# Reading a minibinder's interface with Alcaligenes lysozyme

The target is lysozyme from Alcaligenes: MDLKTKLGAGVVSAAIALVAAWEGRSLIAYVDPVGIPTICDGYTQGVKLGDMVSPQRCDALTEQEVRRALSVVDRSVSYPLPDEVRVALSSFVYNVGAGAYANSTLLRKLRVRDIAGACQELDRWVYAGGRKLRGLERRRQAERQLCLSSLH

The starting minibinder is: SGAAEAEARRKLRLYAEELRLLRARYPRLQKRASPPIVKQFKLLLEALEFFFARFERATNAGDQGRAEEYAFYYELMRDNMRAFVRALDRMGL

A model of the two together, with the target as the first chain:
Amino acid sequence: MDLKTKLGAGVVSAAIALVAAWEGRSLIAYVDPVGIPTICDGYTQGVKLGDMVSPQRCDALTEQEVRRALSVVDRSVSYPLPDEVRVALSSFVYNVGAGAYANSTLLRKLRVRDIAGACQELDRWVYAGGRKLRGLERRRQAERQLCLSSLH
Amino acid sequence: SGAAEAEARRKLRLYAEELRLLRARYPRLQKRASPPIVKQFKLLLEALEFFFARFERATNAGDQGRAEEYAFYYELMRDNMRAFVRALDRMGL
């Protein structure tokens, strides 16, 4: 029996690991560059300065939010997306939130099956609090490259 | 270029051997480590497998641009796995 079969297809795991790599991890709440209390792998919902959590709690939160982001992506269109697009866009949705995604030109392009155009929209999402952030530029470029990698 | 293709084939052999060793460690870890540790190892291994499969496919197709992109992601995940494995080694796992 093949270990790859036992471990599954890997899209969810790739998305979780990619998000974890981009977000970093803190077991203690900190303030992000735009002043938002943040913990674990970029989680902000209800976070207060002084919050502390176990590594296991961070793992659970990250998995929950990545699965939610992936579901948002998959349900946002009526056709199957390539796995690389799903991983890249779930990382994006995790970072910017489902509301921002829902209102994006990226999604509008995706809905008319302009997947390449949608992937290219990622380059625009480099601001936080009115500031262009170098870290966001690098992340968006990587997400865009992964997003485009399935298209030939 | 021929040099870039040779480099991709060298990486293919190296990554395949790394994954072989990690796959072999997984069943032993399942027997010895707590469920959260096993889950984290499985997650990182699955991420490596995801990018490796794509790297392998791109390399075999001669698509050097894609091979380089997938190698970048594979190595990003590998750095995380290596750090995790070092922690496991310190715990005697």

All structures and outcomes described here are model predictions, and none comes from an experiment.

## Contacts along binder helices 2 and 3

The starting design has no reliable pose, so the contacts of its helix 2 residue L43 are unknown. What does L43I do?

Prediction: The mutation is predicted to be strongly beneficial, and this candidate becomes the incumbent, the design on which further mutations are made. I43 rests against target S13 and I16, where a side chain that branches near the backbone may fit better.

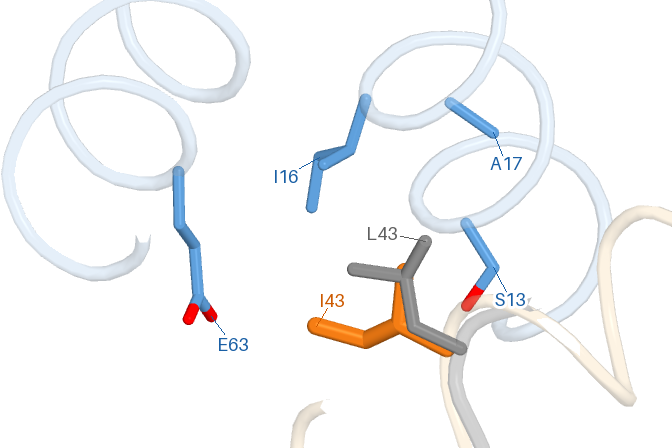
L43I near target S13, I16, A17 and E63, with the old side chain gray, the new one orange and target residues blue. Here and below, any dashes link polar atoms that lie close in one sampled model; some don't hold up in repeat predictions, and the text doesn't count them.

Binder K39 forms a salt bridge with target E63, while binder R66 hydrogen-bonds to the backbone of target S149. How does K39I with R66E fare?

Prediction: The pair is predicted to be very harmful and is dropped. No dependable pose remains. Losing either polar contact could be responsible.

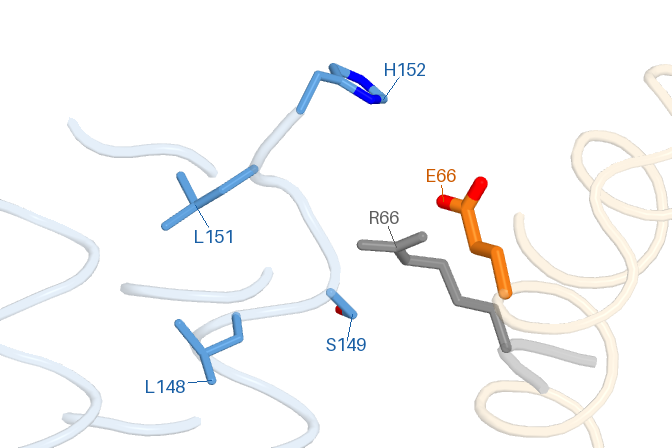
R66E beside target S149, L151 and H152.

F50, on helix 2, lies against target V11, A14, D83 and V87. What follows from F50I?

Prediction: A strongly deleterious effect is predicted, so F50 stays. The binder can no longer be placed with confidence, perhaps because isoleucine cannot span the surface the ring covers.

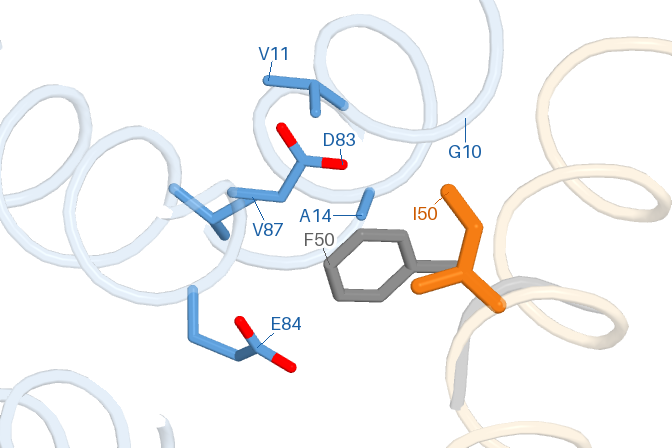
F50I laid onto the incumbent's pose, among target V11, A14, D83 and V87.

On helix 3, E69 touches target Q145. What happens with E69D?

Prediction: This is predicted to be harmful, and the incumbent stands. D69 keeps both the charge and the contact with Q145, so the contacts do not explain the decline.

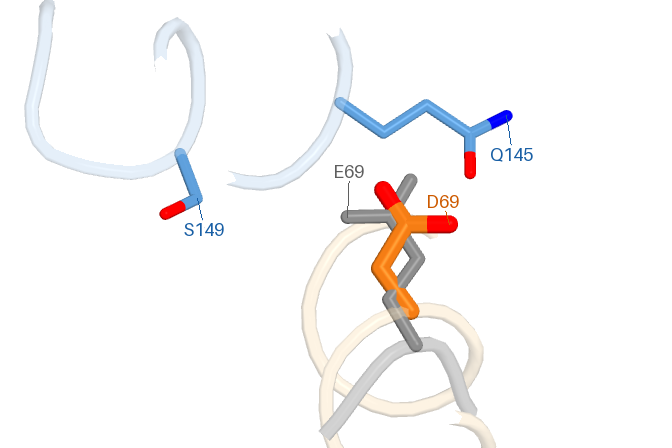
E69D with target Q145 and S149.

Binder F50 covers the patch around target V11 and V87, and binder Y70 hydrogen-bonds to target S149. What is the effect of F50Y plus Y70I?

Prediction: Together they are predicted to be highly deleterious, and neither is kept. The pose becomes uncertain. An added hydroxyl may suit the patch poorly, and isoleucine cannot make Y70's hydrogen bond, but the two effects cannot be separated.

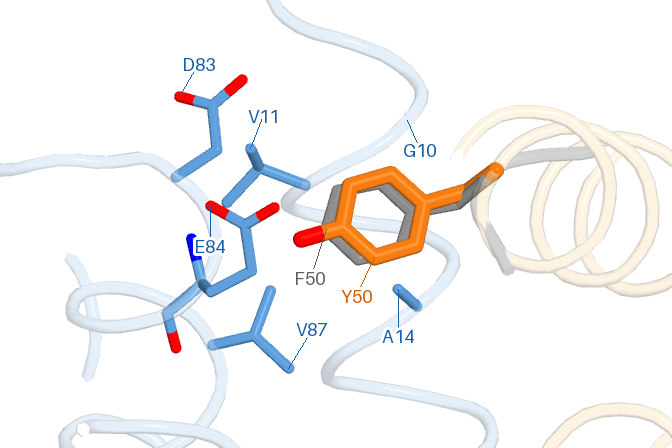
F50Y overlaid on the incumbent's pose, with target V11, A14, D83 and V87.

## Helix 3 against target L18

Binder M77 sits against target A17 and L18. How does M77W compare?

Prediction: Tryptophan is predicted to be very harmful here and is rejected. The candidate lacks a reliable pose, probably because the rigid double ring is too bulky for the space between the helices.

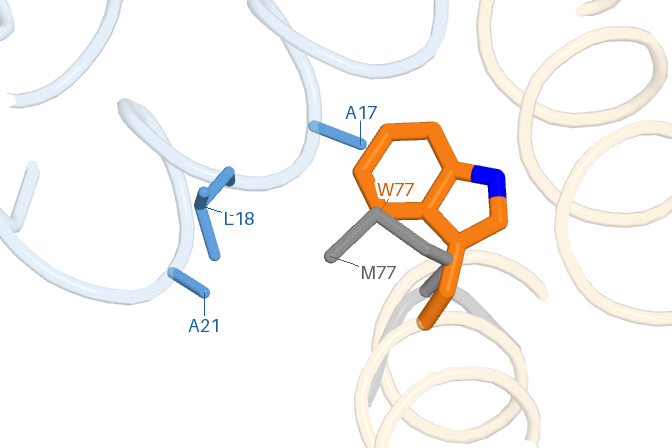
M77W facing target A17, L18 and A21.

Binder Y73 contacts target L18, A142 and L146 and hydrogen-bonds to the A142 backbone. What does Y73H bring?

Prediction: It is predicted to be helpful and joins the incumbent. H73 keeps the hydrogen bond and the contacts with A142 and L146, but leaves L18. The smaller ring may make the same bond with less crowding.

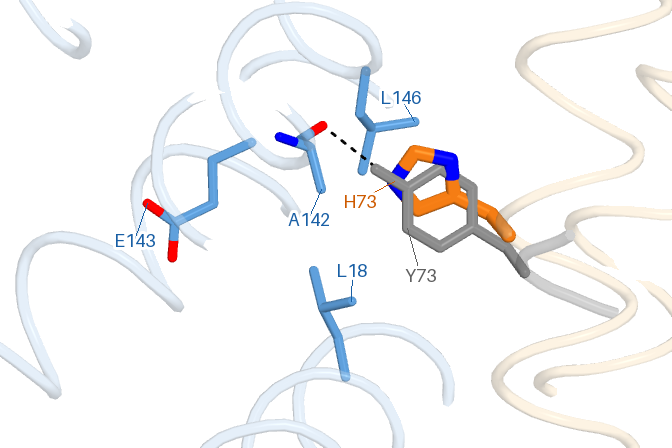
Y73H among target L18, A142 and L146.

## Around target A17 and the acidic patch

Binder A47 grazes target S13, A14 and A17, while binder R66 now hydrogen-bonds to the backbone of target S149 and L151. What comes of A47L with R66A?

Prediction: The combination is predicted to be strongly deleterious and is discarded. No trustworthy pose emerges. Leucine may overfill a narrow gap, and alanine cannot replace arginine's hydrogen bonds. Both candidates lacking R66 fare badly, although each carries a second mutation.

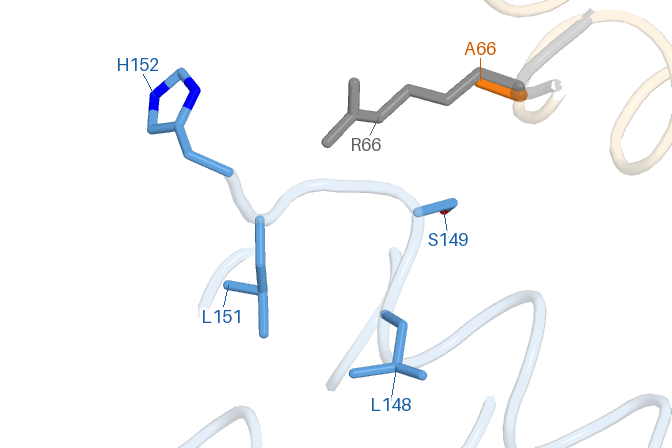
R66A placed on the incumbent's pose, near target S149 and L151.

R54, on helix 2, forms salt bridges with target D83 and E84. What is expected of R54Y?

Prediction: This mutation is predicted to be severely harmful, so R54 remains. The binder's placement becomes unreliable, plausibly because neutral tyrosine leaves the acidic pair without its positive partner.

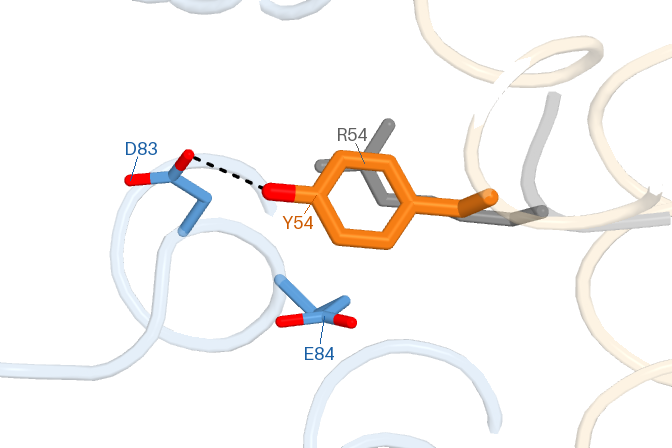
R54Y opposite target D83 and E84.

N80, on helix 3, brushes target A17, A20 and A21. How does N80S perform?

Prediction: Serine is predicted to be beneficial and is carried forward. S80 only skims A21, and binder H73 loses its hydrogen bond to target A142. The contacts offer no clear explanation, though a smaller residue may sit more easily against these alanines.

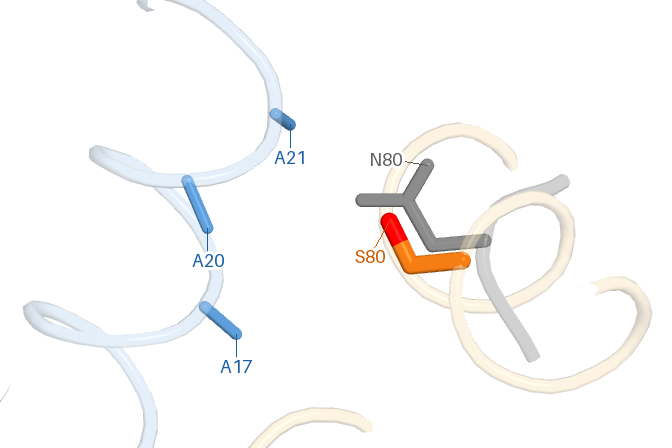
N80S alongside target A17, A20 and A21.

Binder I43 presses on target S13 and I16, and its neighbor L44 lightly touches target A17. What about I43V with L44R?

Prediction: The incumbent stays, as the pair is predicted to be very harmful. V43 retains both partners, while R44 has no lasting target contact. Thinner packing by valine or a charge in place of leucine could each contribute.

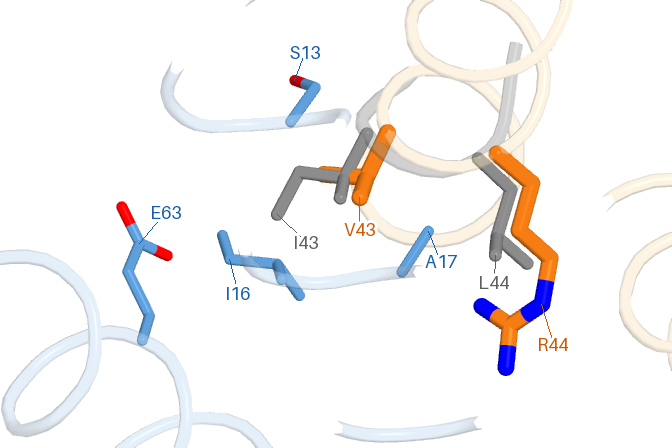
I43V and L44R near target S13, I16 and A17.

On helix 3, M77 meets target A17 and L18, whereas A87 makes no consistent target contact. What do M77L and A87K do together?

Prediction: They are predicted to be helpful, and both enter the incumbent. L77 keeps the same partners, and K87 grazes target P55. Binder F72 gains a contact with target A142, and binder H73 regains its hydrogen bond there. Leucine may seat the helix better, but neither mutation can be credited alone.

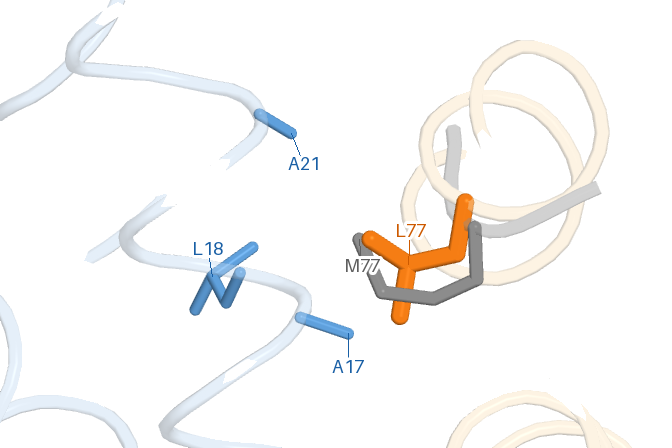
M77L against target A17, L18 and A21.

## Target S13 and the periphery

On helix 2, P36 rests on target Q56 and E46 hydrogen-bonds to target S13. How does P36S with E46L turn out?

Prediction: This candidate's mutations are predicted to be highly deleterious and are left behind. S36 only brushes target Q56 and D59, and L46 just reaches S13. The pose shifts, and binder L77 loses target L18. Either the proline's packing or the hydrogen bond may help hold the binder in register.

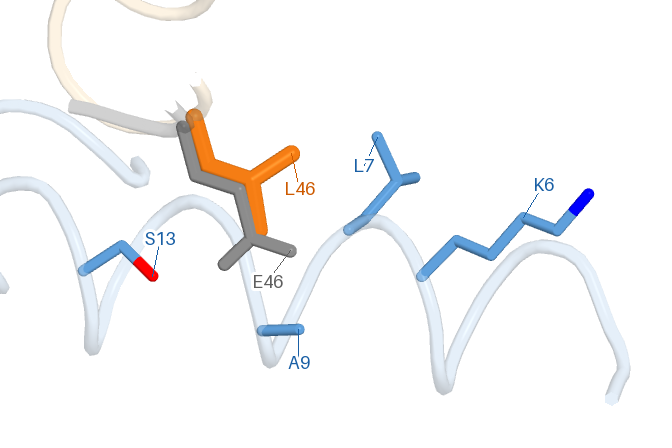
E46L with target K6, L7, A9 and S13.

Binder I43 still lies against target S13 and I16. What results from I43M?

Prediction: Methionine is predicted to be deleterious, so isoleucine stays. M43 keeps both partners and adds target A17, while binder R66 picks up target H152. Wider contact need not mean better fit, and isoleucine's compact, less flexible shape probably suits this site.

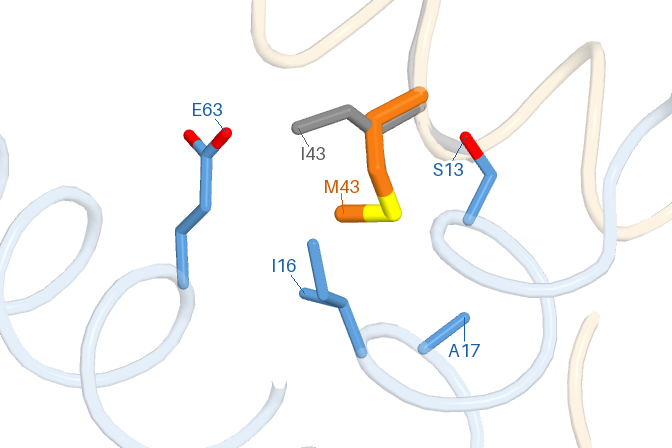
I43M beside target S13, I16 and A17.

Y26, on binder helix 1, has no persistent contact with the target. What is the effect of Y26L?

Prediction: The change is predicted to be neutral and is not adopted. L26 also makes no stable contact, which likely explains the tolerance. Binder R66 gains target H152, without evident benefit.

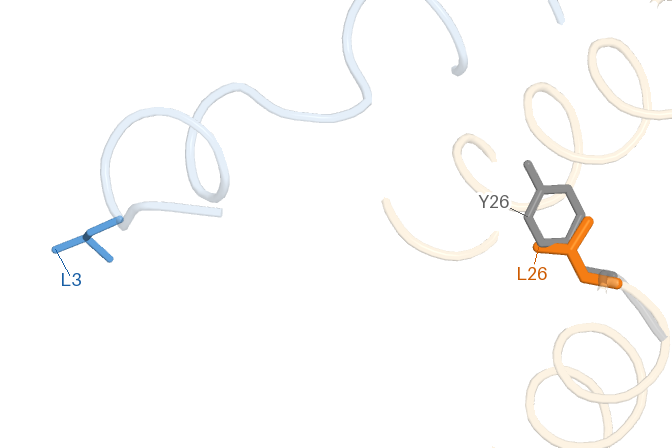
Y26L and target L3.

Binder E46 hydrogen-bonds to target S13. How does E46Y fare?

Prediction: It is predicted to be harmful, leaving E46 in place. Y46 leans on target A9 instead, and binder F51 meets target L18. The new packing apparently does not repay the lost hydrogen bond, a reading that also fits the E46L candidate.

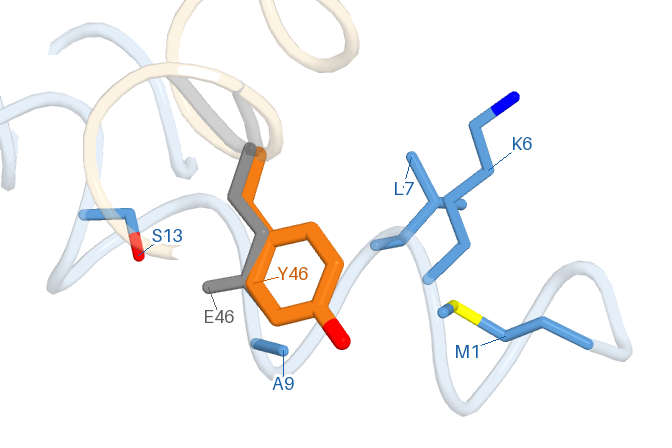
E46Y near target K6, L7, A9 and S13.

V85, on binder helix 3, has no regular partner on the target. What does V85S do?

Prediction: Serine is predicted to be harmless but offers no gain, so the incumbent is unchanged. S85 likewise makes no lasting contact, consistent with a position outside the interface.

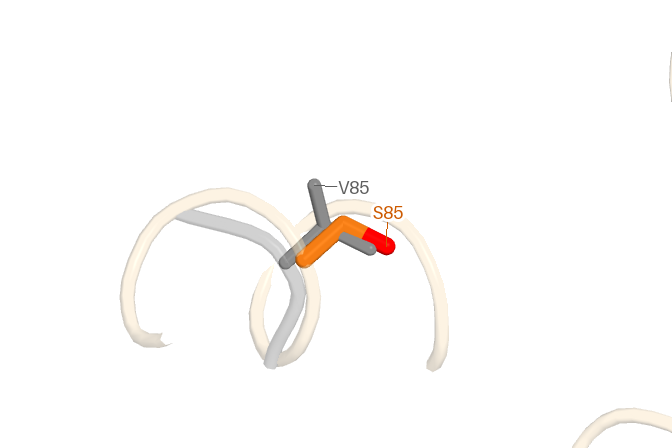
V85S, with no target residue close enough to be drawn.

## What this target wants from a binder

The best design carries L43I, Y73H, M77L, N80S and A87K. It is predicted to be far better than the start and has a confidently modelled interface.

Its sequence is: SGAAEAEARRKLRLYAEELRLLRARYPRLQKRASPPIVKQFKILLEALEFFFARFERATNAGDQGRAEEYAFHYELLRDSMRAFVRKLDRMGL

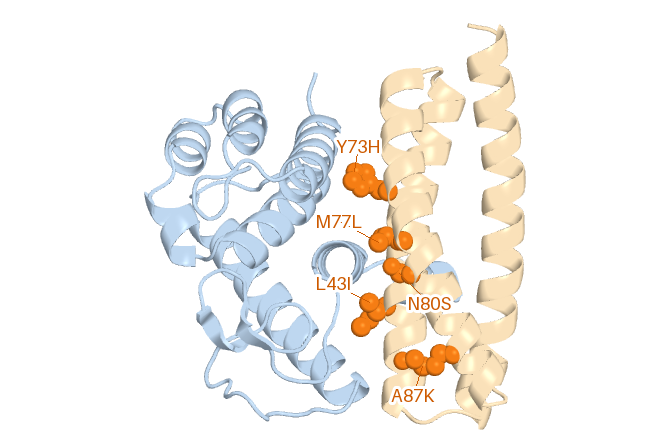
The whole final complex, with the target pale blue, the binder pale orange and side chains that differ from the start as orange spheres.

The predictions favor closely fitted nonpolar side chains along the target helix that runs through V11, I16 and W22. On binder helix 2, that means isoleucine at 43 and phenylalanine at 50. On helix 3, leucine or methionine fits at 77, and serine is preferred to asparagine at 80. Binder F72 and L76 also cover target W22, though neither is varied here.

Around this packing, the favored polar residues are arginine at 54 for target D83 and E84, glutamate at 46 for target S13, glutamate at 69 beside target Q145, and histidine at 73 beside target A142. Binder K39, paired with target E63, and binder R66 and Y70, bonded to target S149, also look worth keeping, although that evidence comes only from double mutations.

The predictions argue against tryptophan at 77, leucine or methionine at 43, removing the ring at 50, and trading salt bridges or hydrogen bonds for nonpolar bulk. Binder positions 26 and 85 tolerate the substitutions tried but gain nothing from them.